# Side-chain choices in a minibinder for peptidyl-prolyl cis-trans isomerase C

The target is peptidyl-prolyl cis-trans isomerase C: MARATARHILVSTEAKCNELKAAIEGGADFAEVAKENSSCPSSRQGGDLGSFGPGQMVKEFDTVVFSAPINVVQGPVKTQFGYHLLEVTSRQD

The starting binder is: GDEDFDAAVEAAKRLPSEEVREAVAEAVEEMGERVSGEAWLLAMELATIKTPEDRAFPRRIYRRLSREFRRFFRALRRLLRRRLAR

In silico complex, binder last:
């Protein structure tokens, strides 16, 4: 059973989300960006969502979590809450 | 209308993060229907709420939740309260 950890950032606009993505791709620390910018409580822990396995998440995020490169920011992902950046931080195959 | 979500928030604050994550996984499994990534992500944020000062988060988000979200959080509330009762 594969398990993963991931973190995310939620902001209200696509423009801001793209700005933060570019900063992270340019070397900014994801956790610090989350602490300064994310609207979610997880911002206090650098956007960390903790550990989860298959069947503990919904299918629409499954491809990102279990196929994306580790420590490579993904997004923007649009939701009714705004725009998300997502990054898998570990994955046990 | 938003009592189930608010109750889930309050219950989650009193449980270890891992128990909240287990309850979320159980609620996803119990629903037997597709739970949206949005509902799941919101629920996983409950596992990270550990301070009383995190109160602004739920109100901006809950009011716009679909019927699927409300049913999911009703199940989640029930599962979280069961863990608190032990």
């Amino acid at each position: 059973m594969a398990r993963a950890t991931a973190r995310h950032i939620l902001v209200s606009t696509e423009a801001k989300c793209n700005e933060l993505k570019a900063a992270i791709e340019g070397g900014a620390d994801f956790a610090e960006v989350a602490k300064e910018n994310s609207s979610c409580p997880s911002s206090r822990q650098g956007g960390d969502l903790g550990s989860f396995g298959p069947g503990q998440m919904v299918k629409e995020f499954d491809t990102v979590v279990f196929s994306a490169p580790i420590n490579v920011v993904q997004g923007p992902v649009k939701t009714q809450f705004g725009y998300h950046l997502l990054e898998v931080t570990s994955r046990q195959d | 209308g938003d009592e189930d979500f608010d109750a889930a928030v309050e219950a989650a604050k009193r449980l270890p993060s891992e128990e909240v994550r287990e309850a979320v996984a159980e609620a996803v499994e119990e629903m037997g229907e597709r739970v949206s990534g949005e509902a799941w992500l919101l629920a996983m944020e409950l596992a990270t709420i550990k301070t009383p000062e995190d109160r602004a988060f739920p109100r901006r988000i809950y009011r716009r939740l679909s019927r699927e979200f409300r049913r999911f959080f009703r199940a989640l509330r029930r599962l979280l309260r069961r863990r608190l009762a032990r």

Nothing here is measured in a lab: every structure, and the effect of every substitution, is a computed prediction.

## The central helix and its neighbour

What happens if the binder takes R21->W/E45->V? Its R21, on helix 2, hydrogen-bonds to the backbone of target L49 and rests on G50. Its E45, on helix 3, hydrogen-bonds to target H8 and S42 and lies against C40 and P41. Predicted affinity falls, and the candidate cannot be placed reliably on the target. Lost hydrogen bonds are a plausible cause, though neither substitution can be singled out. The starting binder remains the parent sequence, which changes only when a candidate outranks it.

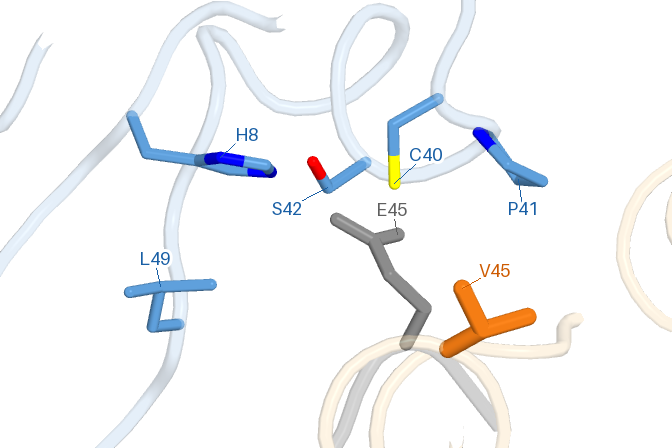
Binder E45->V, with the old side chain gray, the new one orange, and target H8, C40, P41 and S42 blue. Only one of the repeated predictions is pictured each time, with dashes for its possible hydrogen bonds; some don't hold up in repeat predictions, and the text doesn't count them.

How does W40->F fare? Binder W40, on helix 3, nestles among target F52, M57, V58 and F61 and hydrogen-bonds to the Q56 backbone. The candidate ranks far lower, with no dependable binding arrangement. Phenylalanine is still aromatic, but this hydrophobic patch may call for tryptophan's particular shape or its ring NH.

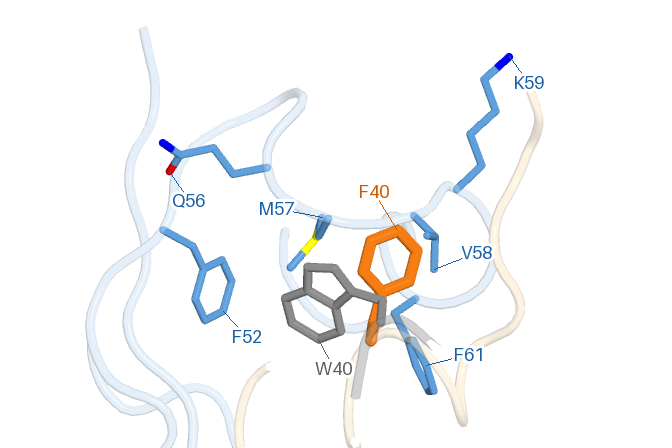
Binder W40->F, overlaid on the parent's pose, among target F52, M57, V58 and F61.

What about R21->L/V35->E, which replaces the binder's link to the target L49 backbone and a loop valine that touches target V58? Predicted affinity falls sharply, leaving the new contacts uncertain. A leucine side chain cannot hydrogen-bond, and glutamate puts a charge against a hydrocarbon surface, so either could be responsible.

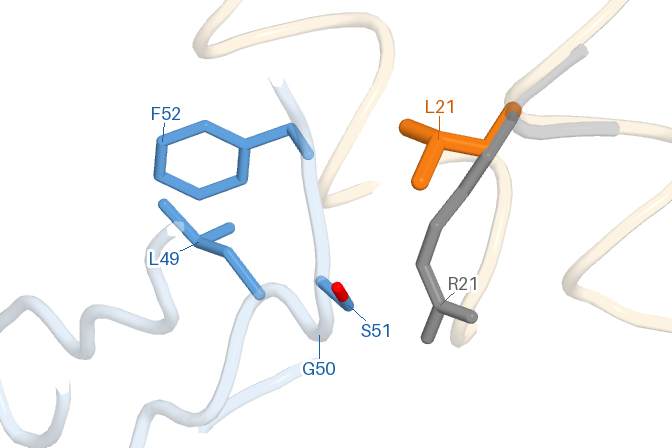
Binder R21->L, overlaid on the parent's pose, beside target L49, G50 and S51.

Where does W40->G/T51->E land? Binder W40 covers the patch around target M57, while T51, in a binder loop, only grazes target R44. This candidate ranks lower and has no trustworthy placement. Losing the ring is the likely cost, yet the fall is smaller than with W40->F, a difference the contacts do not explain.

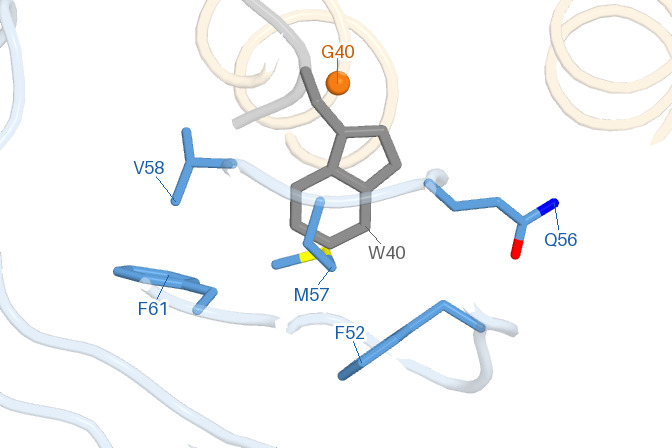
Binder W40->G with target F52, Q56, M57, V58 and F61.

What does the charge reversal R21->E do where the binder meets target L49 and G50? It brings a large fall in predicted affinity, and the complex is poorly defined. Glutamate cannot donate a hydrogen bond to a backbone carbonyl as arginine can, and its negative charge may be unwelcome too.

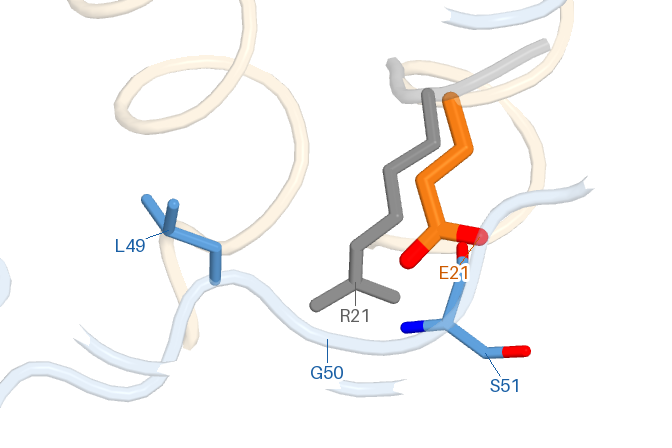
Binder R21->E, superimposed on the parent's pose, near target L49, G50 and S51.

And if R21->A/T48->D trims that same arginine while changing the helix 3 threonine that leans on target S42? The candidate ranks lower, without a clear docking position. Alanine presumably falls short of the target backbone, but the aspartate's share cannot be separated out.

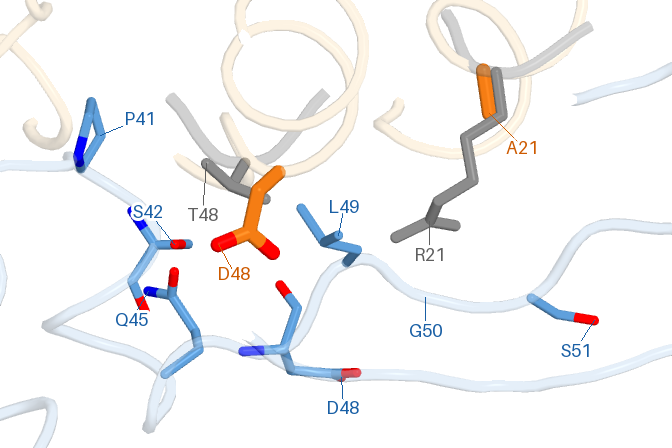
Binder R21->A/T48->D, laid onto the parent's pose, with target P41, S42, L49 and G50.

How does R21->M compare, offering target L49 and G50 a long, neutral side chain in place of arginine? Predicted affinity falls, and no new contacts can be assigned with confidence. Taken with the other substitutions here, this suggests that length is not enough and that arginine's charged, hydrogen-donating tip matters.

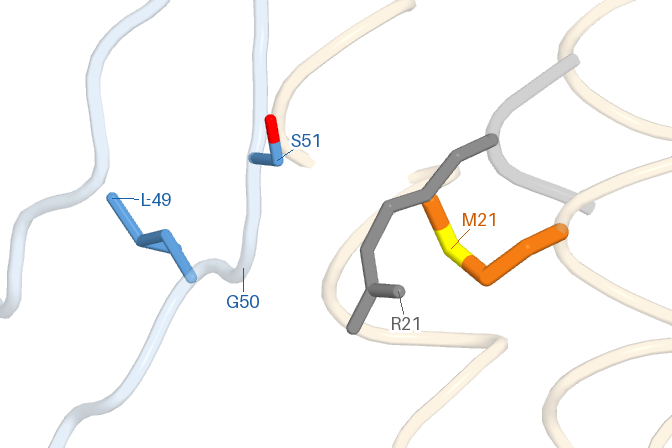
Binder R21->M beside target L49, G50 and S51.

## Helix 4 and the surfaces around target P41 and F81

What follows from E53->N, at a helix 4 position that only brushes target R44? The candidate ranks far lower, and its position on the target is unresolved. So light a contact does not explain so large an effect, although a longer-range attraction between glutamate and arginine may be lost.

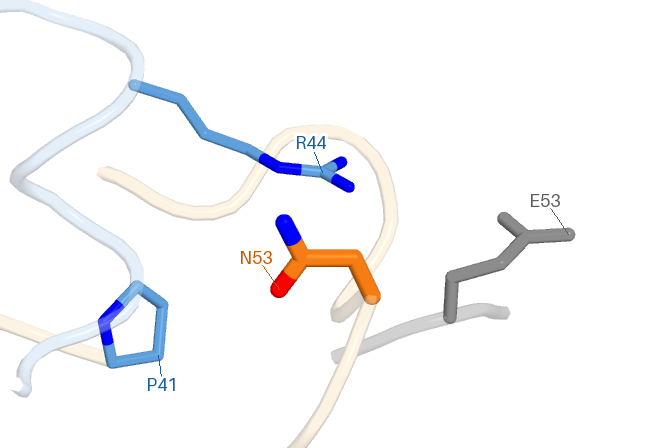
Binder E53->N, overlaid on the parent's pose, near target P41 and R44.

Binder I61, also on helix 4, sits against target F81, so how does I61->Y do? Predicted affinity falls, with no reliable picture of the complex. Two aromatic rings need room and a suitable angle to pack, and tyrosine may be too bulky or too polar here.

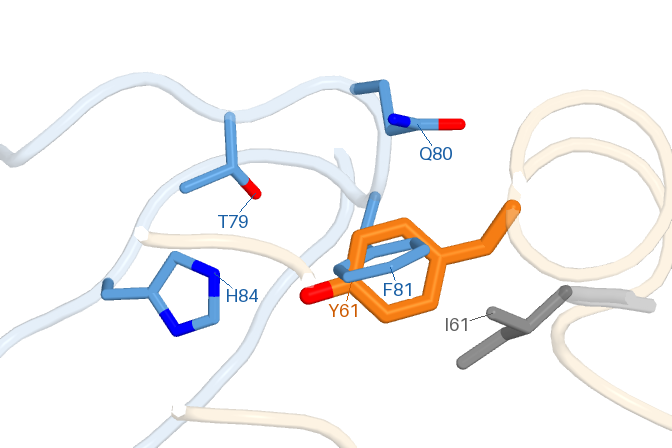
Binder I61->Y, laid onto the parent's pose, with target T79, Q80, F81 and H84.

What comes of W40->F/F57->Y? It changes both the binder's ring on the target M57 patch and its helix 4 ring against target C40 and P41. The candidate ranks far lower and docks ambiguously. W40->F already causes a large fall alone, so this says little about tyrosine at position 57.

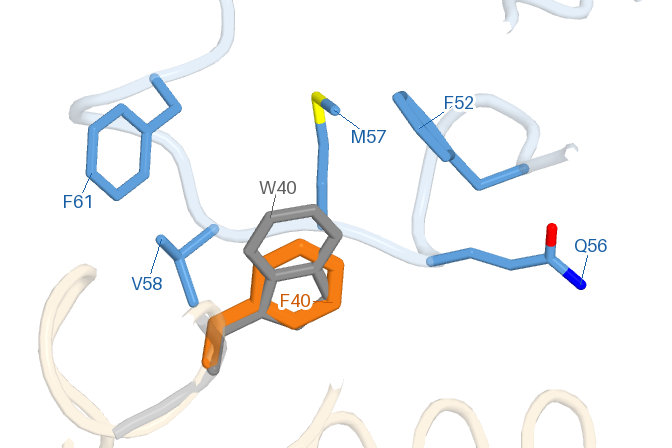
Binder W40->F, superimposed on the parent's pose, among target F52, M57, V58 and F61.

How about T48->N/P58->L? Binder T48 touches target S42, whereas P58, in binder helix 4, has no consistent partner on the target. Predicted affinity rises, and both substitutions enter the parent sequence. Binder N48 lies against target P41 and S42, and binder L58 also reaches P41. Leucine may add hydrophobic packing while relieving the strain of a proline in a helix, but the gain belongs to the pair.

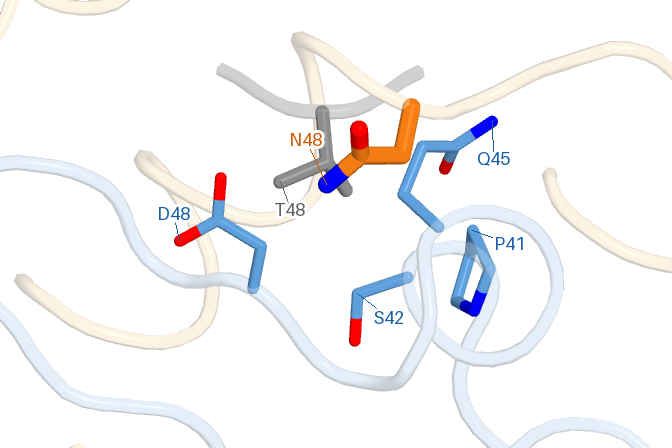
Binder T48->N with target P41, S42, Q45 and D48.

## The flanks at target Q56 and F81

What is the effect of V28->N, where a helix 2 valine rests on target Q56? The candidate ranks lower than the new parent sequence, so valine stays. Binder N28 does form a hydrogen bond to the target G55 backbone. That bond probably fails to repay the lost packing and the cost of stripping water from an amide.

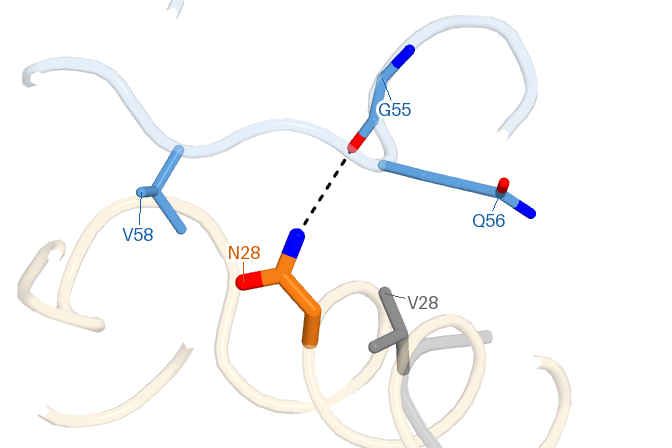
Binder V28->N beside target G55, Q56 and V58.

Does it matter if I61->L moves a branch in the binder side chain touching target F81? Predicted affinity rises, and L61 is carried forward. Leucine keeps the F81 contact, which binder R64 and L65 now share. Binder L41 also reaches target F61, while binder E45 loses touch with target P41. Leucine seems to let this region settle more snugly than either isoleucine or tyrosine does.

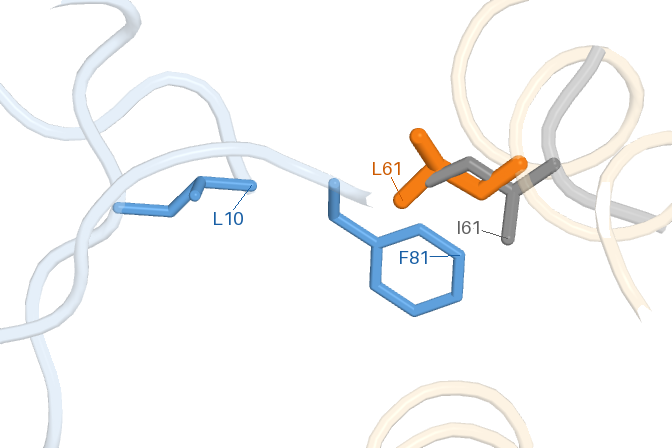
Binder I61->L with target L10 and F81.

## Helix 3 and the target loops at S42 and Q80

What happens with E45->I? In the parent sequence, this glutamate hydrogen-bonds to target H8 and to both the side chain and backbone of S42, and it touches C40. The candidate ranks far lower. Isoleucine retains only the C40 contact. Binder F57 gains packing on target P41, but binder W40, L41 and N48 all lose some of theirs. This site appears to need a hydrogen-bond acceptor, consistent with the earlier candidate carrying valine here.

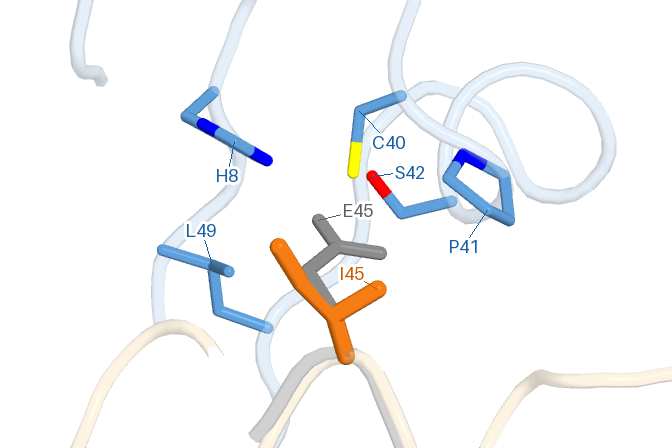
Binder E45->I among target H8, C40, P41 and S42.

Which way does E38->R/F57->L go? Binder E38 lies along target T79, Q80 and F81 and hydrogen-bonds to the Q80 backbone, close to the like charge of target E60. Binder F57 covers target L10, S39 and C40. Predicted affinity falls steeply, and no credible placement emerges. Any relief of repulsion may be outweighed by a poor fit of arginine, the loss of the ring, or both.

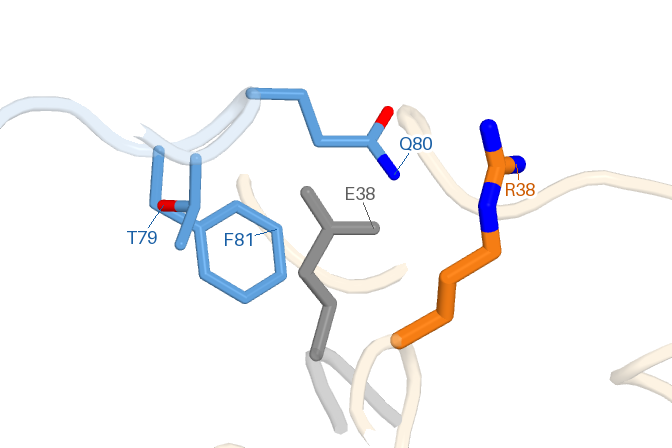
Binder E38->R, overlaid on the parent's pose, beside target T79, Q80 and F81.

What about L42->R, at a helix 3 position in only glancing contact with target F81? The candidate ranks far lower, and its contacts are too uncertain to read. Arginine may bring charge into hydrophobic surroundings or disturb the packing of the binder's own helices.

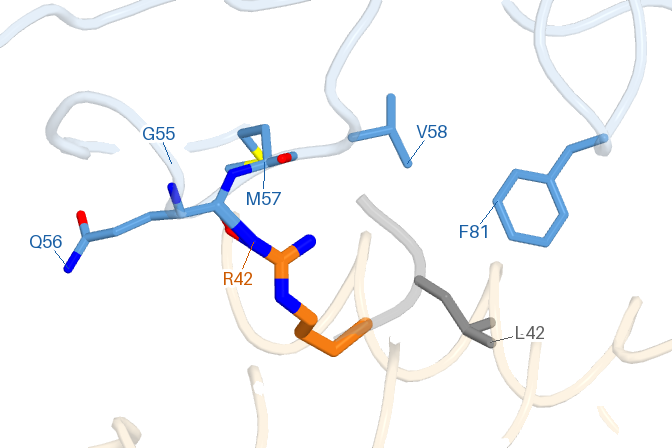
Binder L42->R with target G55, Q56, M57, V58 and F81.

## The rim near target Q80 and Q56

How does F69->E fare, given that this helix 5 phenylalanine has no lasting contact with the target? It ranks higher and becomes the parent sequence. Binder E69 hydrogen-bonds to target Q80, while binder E38 gives up its bond to the Q80 backbone. Binder W40 and L41 lose their packing on target L49 and F61, respectively. A polar partner for Q80 plausibly outweighs those losses.

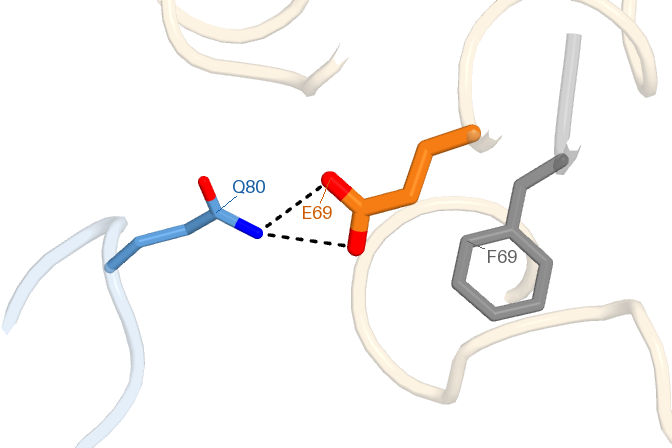
Binder F69->E beside target Q80.

What results from V28->E/E69->V? Binder V28 now touches target Q56 and M57, and binder E69 holds the hydrogen bond to target Q80. Predicted affinity falls a long way, and neither substitution is kept. The new E28 only skims Q56, and V69 finds no steady partner. Binder R34 and E38 gain hydrogen bonds to the target backbone, but binder A25, V35 and W40 lose packing on target Q56, V58 and F61, respectively. The interface seems to shift away from the hydrophobic patch, and either substitution could contribute.

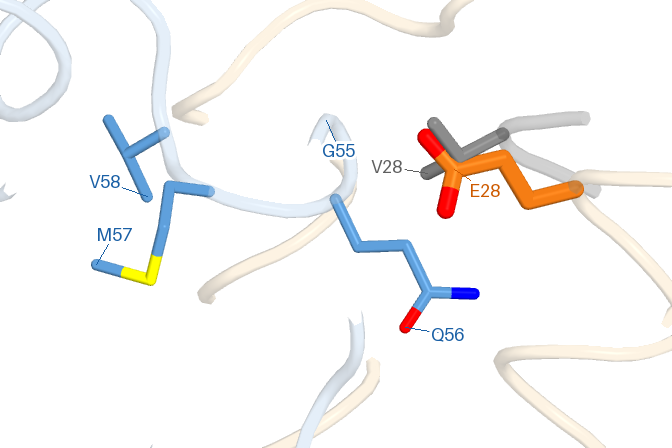
Binder V28->E with target G55, Q56, M57 and V58.

## The whole interface

The best candidate carries T48->N/P58->L/I61->L/F69->E and ranks far higher than the starting binder, with a confidently predicted interface.

Its sequence is: GDEDFDAAVEAAKRLPSEEVREAVAEAVEEMGERVSGEAWLLAMELANIKTPEDRAFLRRLYRRLSREERRFFRALRRLLRRRLAR

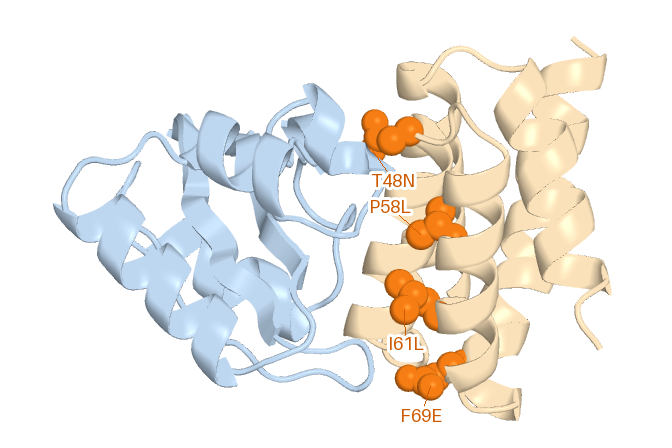
The final complex, with the target pale blue, the binder pale orange, and side chains that differ from the start as orange spheres.

So what does this target want? At the centre, the predictions favor tryptophan at binder position 40, against target M57, V58 and F61, and glutamate at 45, accepting hydrogen bonds from target H8 and S42. Between them, binder L41 and M44 cover target L49, though neither is varied here. On helix 2, valine is preferred at 28, and arginine at 21 outranks each replacement, although in the final model it only rests on target G50.

Around that centre, the predictions favor binder N48 and L58 together over target P41, leucine at 61 against target F81, and glutamate at 69 as a partner for target Q80. They also favor keeping binder L42 and E53, despite their light contacts when tested.

The predictions argue against shrinking binder W40, making position 45 hydrophobic, placing tyrosine at 61, or putting polar or charged side chains where V28 and L42 sit. A new hydrogen bond is no guarantee of higher predicted affinity, since its worth depends on the packing given up to make it.